Nanobody design against the Serratia right origin-binding protein

The target was the right origin-binding protein from Serratia, or possibly one domain of it. Its site was a largely helical surface with connecting loops, where hydrophobic side chains lay among charged and polar ones.

Target sequence: MFITKVIEELLAWVEESGFNEKLTVEMLSEKSGYSRGHIQKAFKDETGMTFGSYVRGRKLIRAAFMLKATNLSISDIIKALNFQSYQSFERAFRKQFRTSPMQYRKSKSWDVSSAIPLLFLDGIPEHRYVHLPKFFRRFRGWR

Starting nanobody (VHH), 113 residues: QVQLQESGGGLVQPGGSLRLSCAASGTIFSLDAMGWYRQAPGKERELVASIFSEDKTLYAESVEGRFTISRDNVKNTLYLQMNSLKPEDTAMYYCRDYVYFSWGQGTQVTVSS

Predicted structure:
Amino acid sequence: MFITKVIEELLAWVEESGFNEKLTVEMLSEKSGYSRGHIQKAFKDETGMTFGSYVRGRKLIRAAFMLKATNLSISDIIKALNFQSYQSFERAFRKQFRTSPMQYRKSKSWDVSSAIPLLFLDGIPEHRYVHLPKFFRRFRGWR
Amino acid sequence: QVQLQESGGGLVQPGGSLRLSCAASGTIFSLDAMGWYRQAPGKERELVASIFSEDKTLYAESVEGRFTISRDNVKNTLYLQMNSLKPEDTAMYYCRDYVYFSWGQGTQVTVSS
Repeated sequence: MFITKVIEELLAWVEESGFNEKLTVEMLSEKSGYSRGHIQKAFKDETGMTFGSYVRGRKLIRAAFMLKATNLSISDIIKALNFQSYQSFERAFRKQFRTSPMQYRKSKSWDVSSAIPLLFLDGIPEHRYVHLPKFFRRFRGWR
Repeated sequence: QVQLQESGGGLVQPGGSLRLSCAASGTIFSLDAMGWYRQAPGKERELVASIFSEDKTLYAESVEGRFTISRDNVKNTLYLQMNSLKPEDTAMYYCRDYVYFSWGQGTQVTVSS
């Protein structure tokens, strides 16, 4: 009950992050007031994922968004999201999206409404989807 | 990192217009994906408008047709043109970068007779 609310607050904190700095279990411990061991177990119990796996999935969703929504180079995306190397990024990206980052950027059909789910998808297993923010669902227009 | 600084807020009568500016600087940033948010007293911060690559835009239903988001890549500045202002548009307005999810410090817009 109380620990579930703590985990929900930590997920919100991760969602607001730009990932330009490494998110650590120590930060989790500091924000929650729980020991490293306790909060890691609680996080996995509540989300079904380790914190590290969750953060990586979110970084890859952000990368997919940047590939479609910006003209940033892949090198700059890697730096902005604090990936260690092009090779580790590409391997993880291919595993999650079943295509290379470059192929993903070049893919046909770009629509702002299709980009919104990519921005707010997380690495939580499908049965625990995080819903889109309400006002994104109310948007009607392009300019 | 990116630094964002809003300006252009002020006091305006209903039906009036204002143009907000958000100057961006830093080592890695992009005006390709940014947005404007607002927060009225006692309310949660809400999205007002977003802009993406190829000038694709989204607007909150409450501001559609009245507000226009744009950018100037030479000046590294994001804009929000606000026309036909209403008292309910009164809020602190923030720009936000969608690469680092950074916020500016905000600029106050007050619409009252």

Numbering runs sequentially along each chain and follows no antibody scheme. At the start, binder CDR1 lay near target T70 to K79, CDR2 met F65, A69 and V112, and CDR3 reached E16, R62 and A80. All structures and binding outcomes here were predicted by computer, and none was measured.

1. S30R+D32P changed CDR1 of the starting design. Binder S30 had rested on target L72, while D32 had touched target T70 and hydrogen-bonded to the N71 backbone. The pair was a large predicted loss for binding, and the start remained the running best. No reliable binding arrangement emerged. A bulky arginine or a rigid proline may have disturbed the loop, but their effects could not be separated.

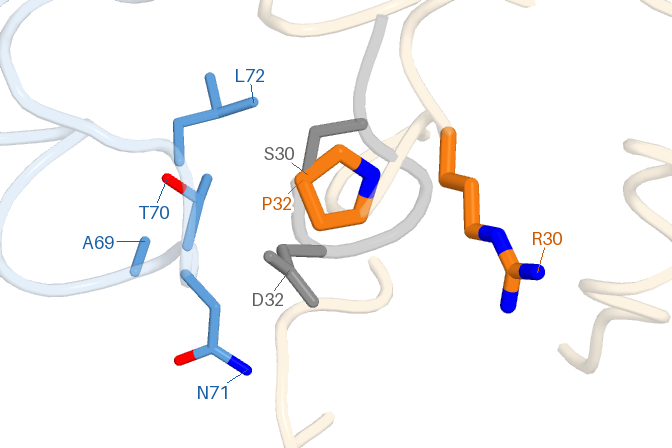
D32P and S30R near target T70, N71 and L72, with old side chains in gray, new ones in orange and target residues in blue. Only one of the repeated predictions is pictured each time, with dashes for its possible hydrogen bonds; some don't hold up in repeat predictions, and the text doesn't count them.

2. D32A replaced only the CDR1 aspartate that had contacted target T70 and N71. It appeared beneficial to predicted binding and became the running best. A32 kept the T70 contact without the hydrogen bond. The nanobody shifted, bringing binder F29 onto target L72, while binder I28 left target D76 and K79 and binder S30 left L72. A small nonpolar side chain probably sat here more easily than a carboxylate, which is costly to shield from water.

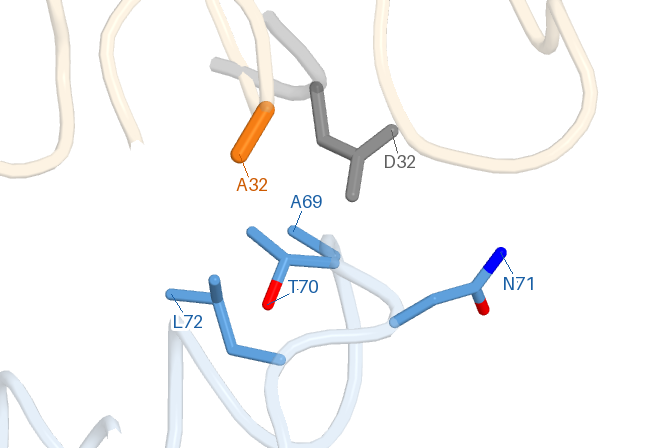
D32A beside target T70, N71 and L72.

3. F52W+F101V changed two aromatic residues. In CDR2, F52 had lain against target F65, A69, V112 and I116; in CDR3, F101 had met target G18, R62 and F120. One would expect this variant to bind much more weakly than the running best, and it was dropped. The binder moved, with W52 retaining only F65 and A69, and V101 touching E16 and G18. Tryptophan may have fitted the hydrophobic patch poorly, or valine may have been too short to reach R62.

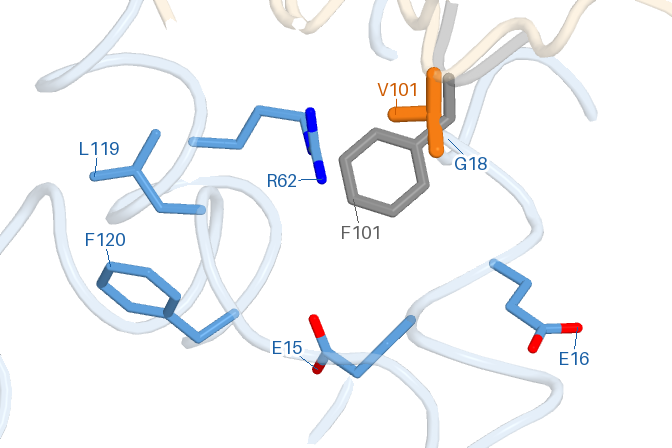
F101V among target E16, G18, R62 and F120.

4. A32P+F101W altered the CDR1 contact with target T70 and the CDR3 contact with target G18, R62 and F120. The modelled bond with the target was weaker than in the running best, so this design was set aside. In a shifted pose, P32 touched T70 and L72, while binder F29 lost L72. W101 hydrogen-bonded to the target E15 backbone and met E16, G18, R62 and L119. Since the tryptophan was well engaged, proline's constraint on CDR1 was a plausible, unproven cause.

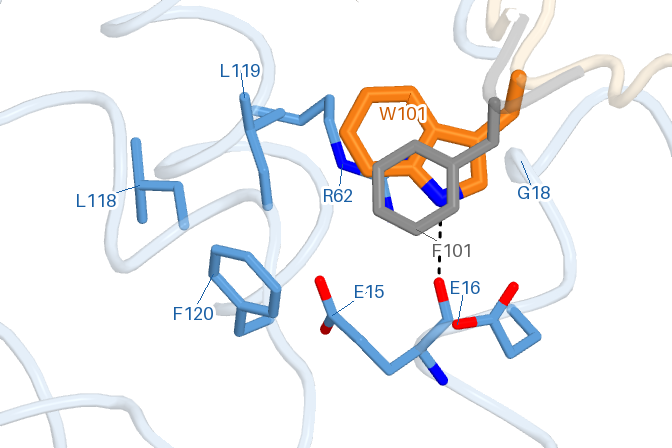
F101W with target E15, E16, G18, R62 and L119.

5. F29G+A32S+F52D changed CDR1 and CDR2. Binder F29 had covered target L72 and D76, A32 had touched T70, and F52 had occupied the patch around F65. The variant looked like a far worse binder in the prediction and was discarded. It could not be placed on the target with confidence. Removing two aromatic rings and putting a charge against a hydrophobic surface probably cost too much packing.

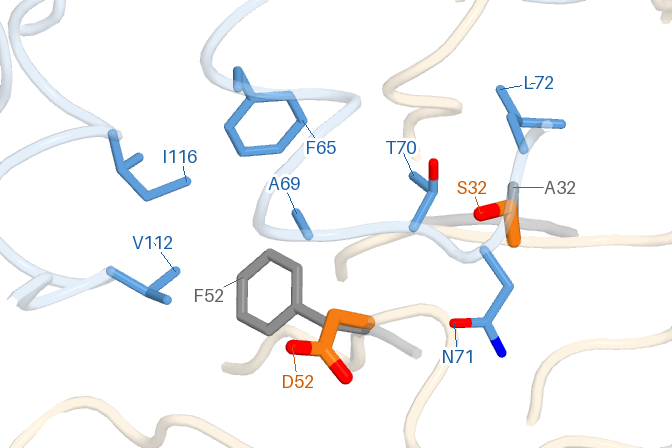
F52D and A32S, overlaid on the earlier design's pose, near target F65, A69, T70 and V112.

6. A33V+R96F+F101E came next. In CDR1, A33 had touched target F65; in CDR3, R96 had touched target F120, and F101 had met G18, R62 and F120. Binding dropped sharply, per model, and the running best stood. The model found no dependable pose. Glutamate at 101 might have been repelled by target E15 and E16, though either other change could have contributed.

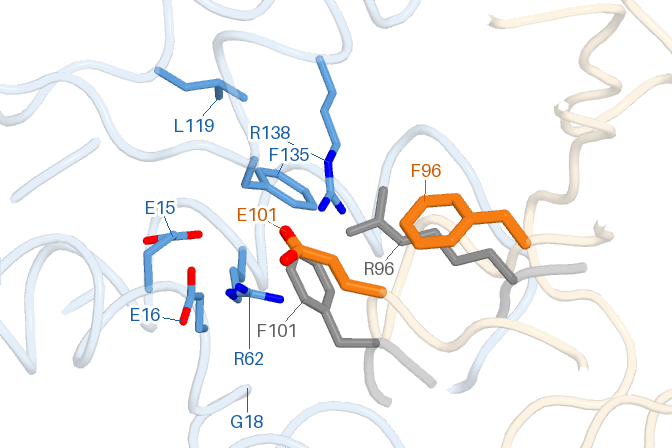
F101E and R96F near target E15, E16, R62 and L119.

7. F52S+S53I changed neighbours in CDR2. F52 had covered the patch around target F65, while S53 had hydrogen-bonded to the target A69 backbone and touched T70. The combination was a large computed loss for binding and was not kept. Its position on the target was uncertain. Serine could hardly replace the ring's hydrophobic surface, and branched isoleucine may have crowded the close backbone approach.

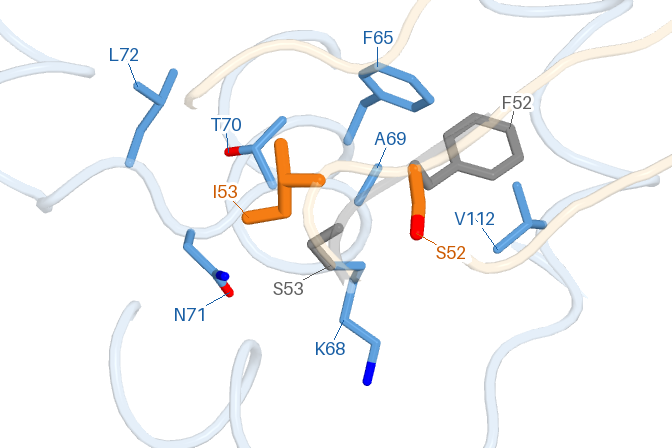
S53I and F52S, overlaid on the earlier design's pose, beside target F65, A69 and T70.

8. S53T+Y100S+F101K involved the CDR2 serine at target A69 and T70, plus two CDR3 rings. Y100 had rested on target N20 and A80, and F101 on G18, R62 and F120. These changes appeared highly detrimental to predicted binding and were dropped. No convincing complex formed in the model. Losing both rings was a likely cause, and lysine may also have been unfavorable near target R62.

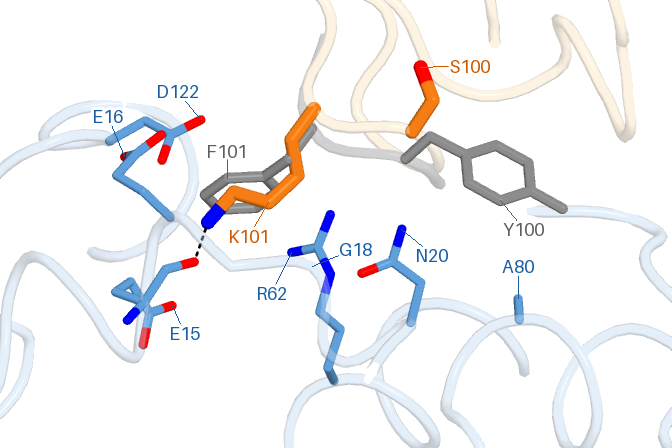
F101K and Y100S near target G18, N20, R62 and A80.

9. Y98I+F101N changed CDR3, where Y98 had contacted target F65, I116 and F120, and F101 had contacted G18, R62 and F120. One would expect much weaker binding than with the running best, which therefore stayed. I98 kept F65 and F120, lost I116, and hydrogen-bonded through its backbone to R62. N101 made only a hydrogen bond to the target E15 backbone, and binder F29 lost target L72. The new polar bonds apparently did not repay the lost packing.

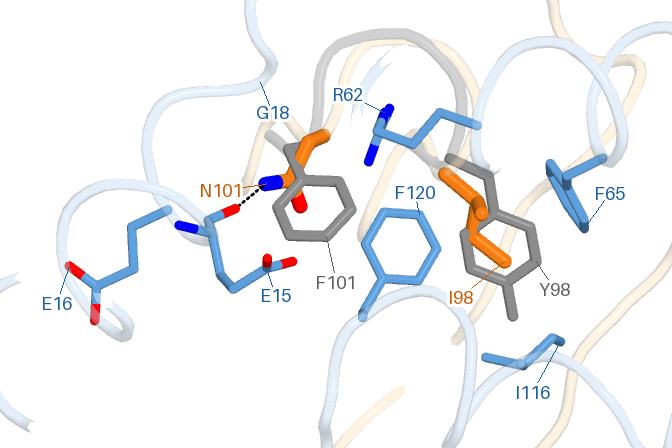
F101N and Y98I among target E15, R62, F65, I116 and F120.

10. S53K+F101W changed the CDR2 residue at target A69 and T70 and the CDR3 ring at target G18, R62 and F120. The predicted bond with the target was stronger, and this became the running best, with D32A retained. K53 kept the backbone-to-backbone hydrogen bond with A69, bonded to the K68 backbone, and lay along A69, T70 and N71. W101 bonded to the E15 backbone and covered E16, S17, G18 and R62. Both probably added useful surface, and the indole could donate a hydrogen bond that phenylalanine could not. Neither was tested alone, but the result pointed toward proline as the liability in design 4.

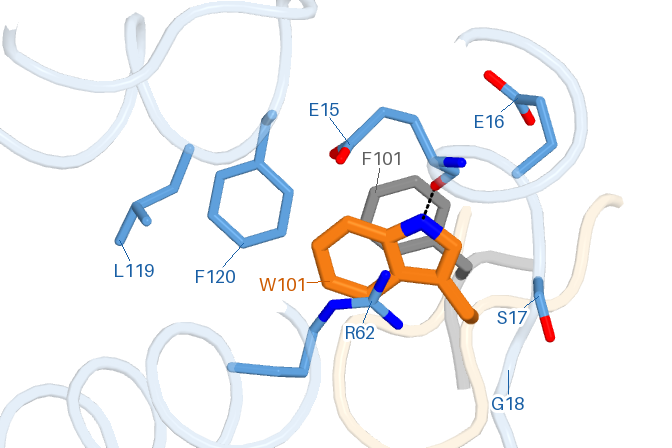
F101W against target E15, E16, S17, G18 and R62.

11. L58I+Y98G changed a CDR2 leucine that had touched target S113 and the CDR3 tyrosine on target F65. In the model it looked like a much worse binder than the running best, and it was discarded. I58 touched target V112, and G98 only grazed F65 and M66. Binder A33 gained F65, but binder F52 lost target I116 and W101 lost target G18. Removing the tyrosine ring, and perhaps loosening CDR3, seemed a likelier cause than the conservative change at 58.

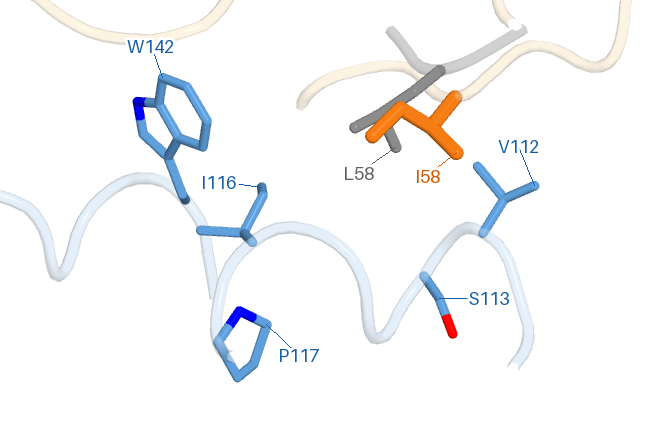
L58I near target V112, S113 and I116.

12. F29Y+S30G+K56R changed CDR1 and CDR2. F29 had rested on target L72 and D76, while S30 and K56 had made no lasting contact. Binding rose, per model, and all three changes entered the running best. Y29 kept both contacts and added target A80, which binder Y100 gave up; G30 and R56 still had no stable contact. Binder L47 gained target F120 and W101 gained L118, although F52 lost I116 and K53 approached the like-charged target R105. Tyrosine may have suited this partly polar surface, but the other changes could have helped indirectly.

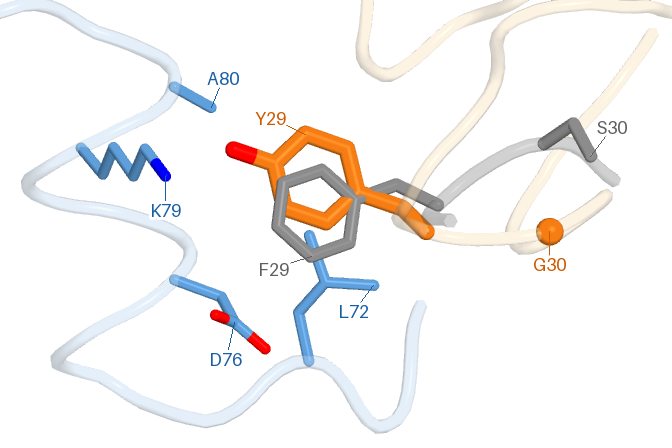
F29Y and S30G near target L72, D76, K79 and A80.

13. A32N replaced the CDR1 alanine on target T70. It was a predicted loss for binding, so alanine stayed. N32 held no persistent contact, binder Y29 lost target A80, and framework Y37 lost its contact with target L121 and its hydrogen bond to the L119 backbone. Binder A33 gained target F65 and R96 formed a salt bridge with target E16, apparently without compensating. Like aspartate, asparagine seemed less suited to this spot than a small nonpolar group.

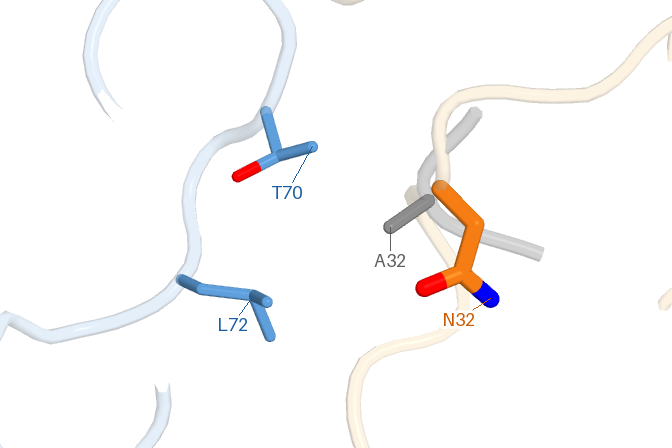
A32N beside target T70 and L72.

14. R96G removed a CDR3 side chain that had only brushed target E16, L119 and L121. It appeared detrimental to computed binding and was not kept. G96 made no lasting contact, and the nanobody shifted. Binder A33 gained target F65 and L47 gained I116, but framework Y37 and R45 left target L121, and Y37 lost its hydrogen bond to L119. Arginine's slight contacts hardly explained the loss; it may have supported the shape of CDR3.

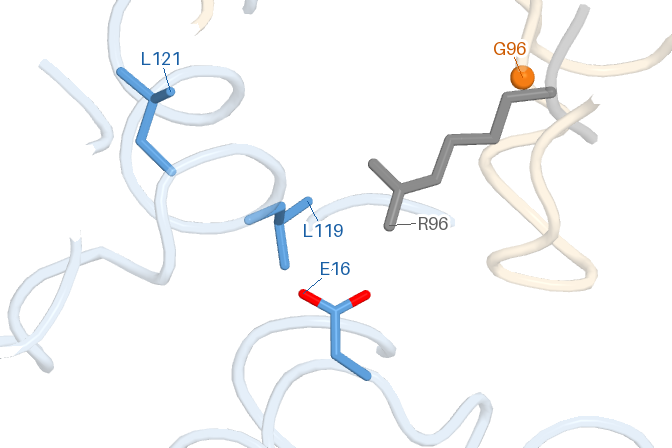
R96G near target E16, L119 and L121.

15. Y98H changed the CDR3 ring lying on target F65 and L119. One would expect it to bind more weakly than the running best, so tyrosine stayed. H98 kept both contacts. Binder A33 gained target F65, F52 gained A115 and R96 formed a salt bridge with E16, but Y37 and R45 again lost their hold on the target's L119 to L121 stretch. The smaller, more polar ring probably suited this hydrophobic surface less well.

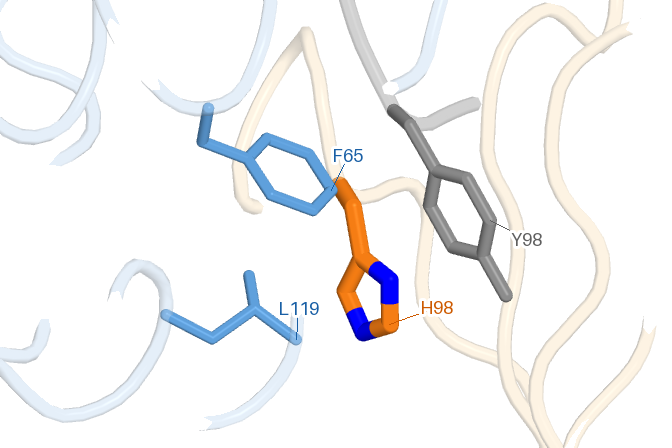
Y98H against target F65 and L119.

Design 12 was the best overall, carrying F29Y+S30G+D32A+S53K+K56R+F101W. Its predicted binding was far better than the start's, and its interface was modelled with confidence.

Final sequence: QVQLQESGGGLVQPGGSLRLSCAASGTIYGLAAMGWYRQAPGKERELVASIFKEDRTLYAESVEGRFTISRDNVKNTLYLQMNSLKPEDTAMYYCRDYVYWSWGQGTQVTVSS

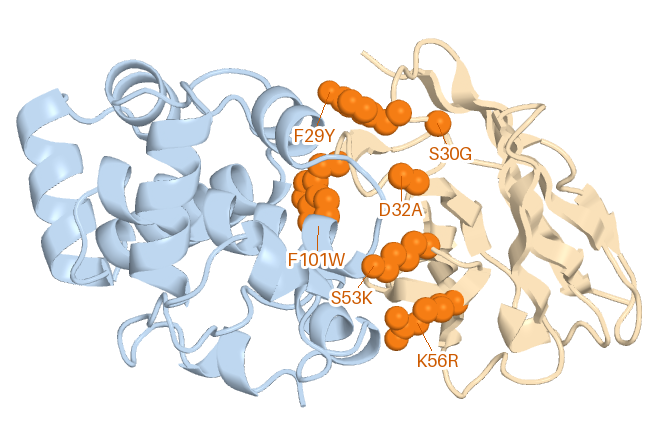
The whole final complex, with the target in pale blue, the binder in pale orange and side chains that differ from the start as orange spheres.

Against this target, the predictions favored aromatic packing supported by hydrogen bonds to the target backbone. Binder F52 and Y98 covered the hydrophobic surface around target F65 and L119, Y29 lay on target L72, D76 and A80, and W101 spanned target E15 to G18, R62, L118 and L119. Position 32 did best with a small alanine at target T70, while a long, unbranched lysine at 53 fitted along target K68 to N71. Framework Y37, R45, L47 and W103 held target L119 to L121, a grip that weakened in designs 13 to 15.

The predictions disfavored aspartate or asparagine at 32, glycine at 96 and histidine at 98. Proline at 32 and small or charged replacements for the interface rings also fared poorly, though only combinations tested them. An added salt bridge or hydrogen bond was not in itself enough to improve predicted binding.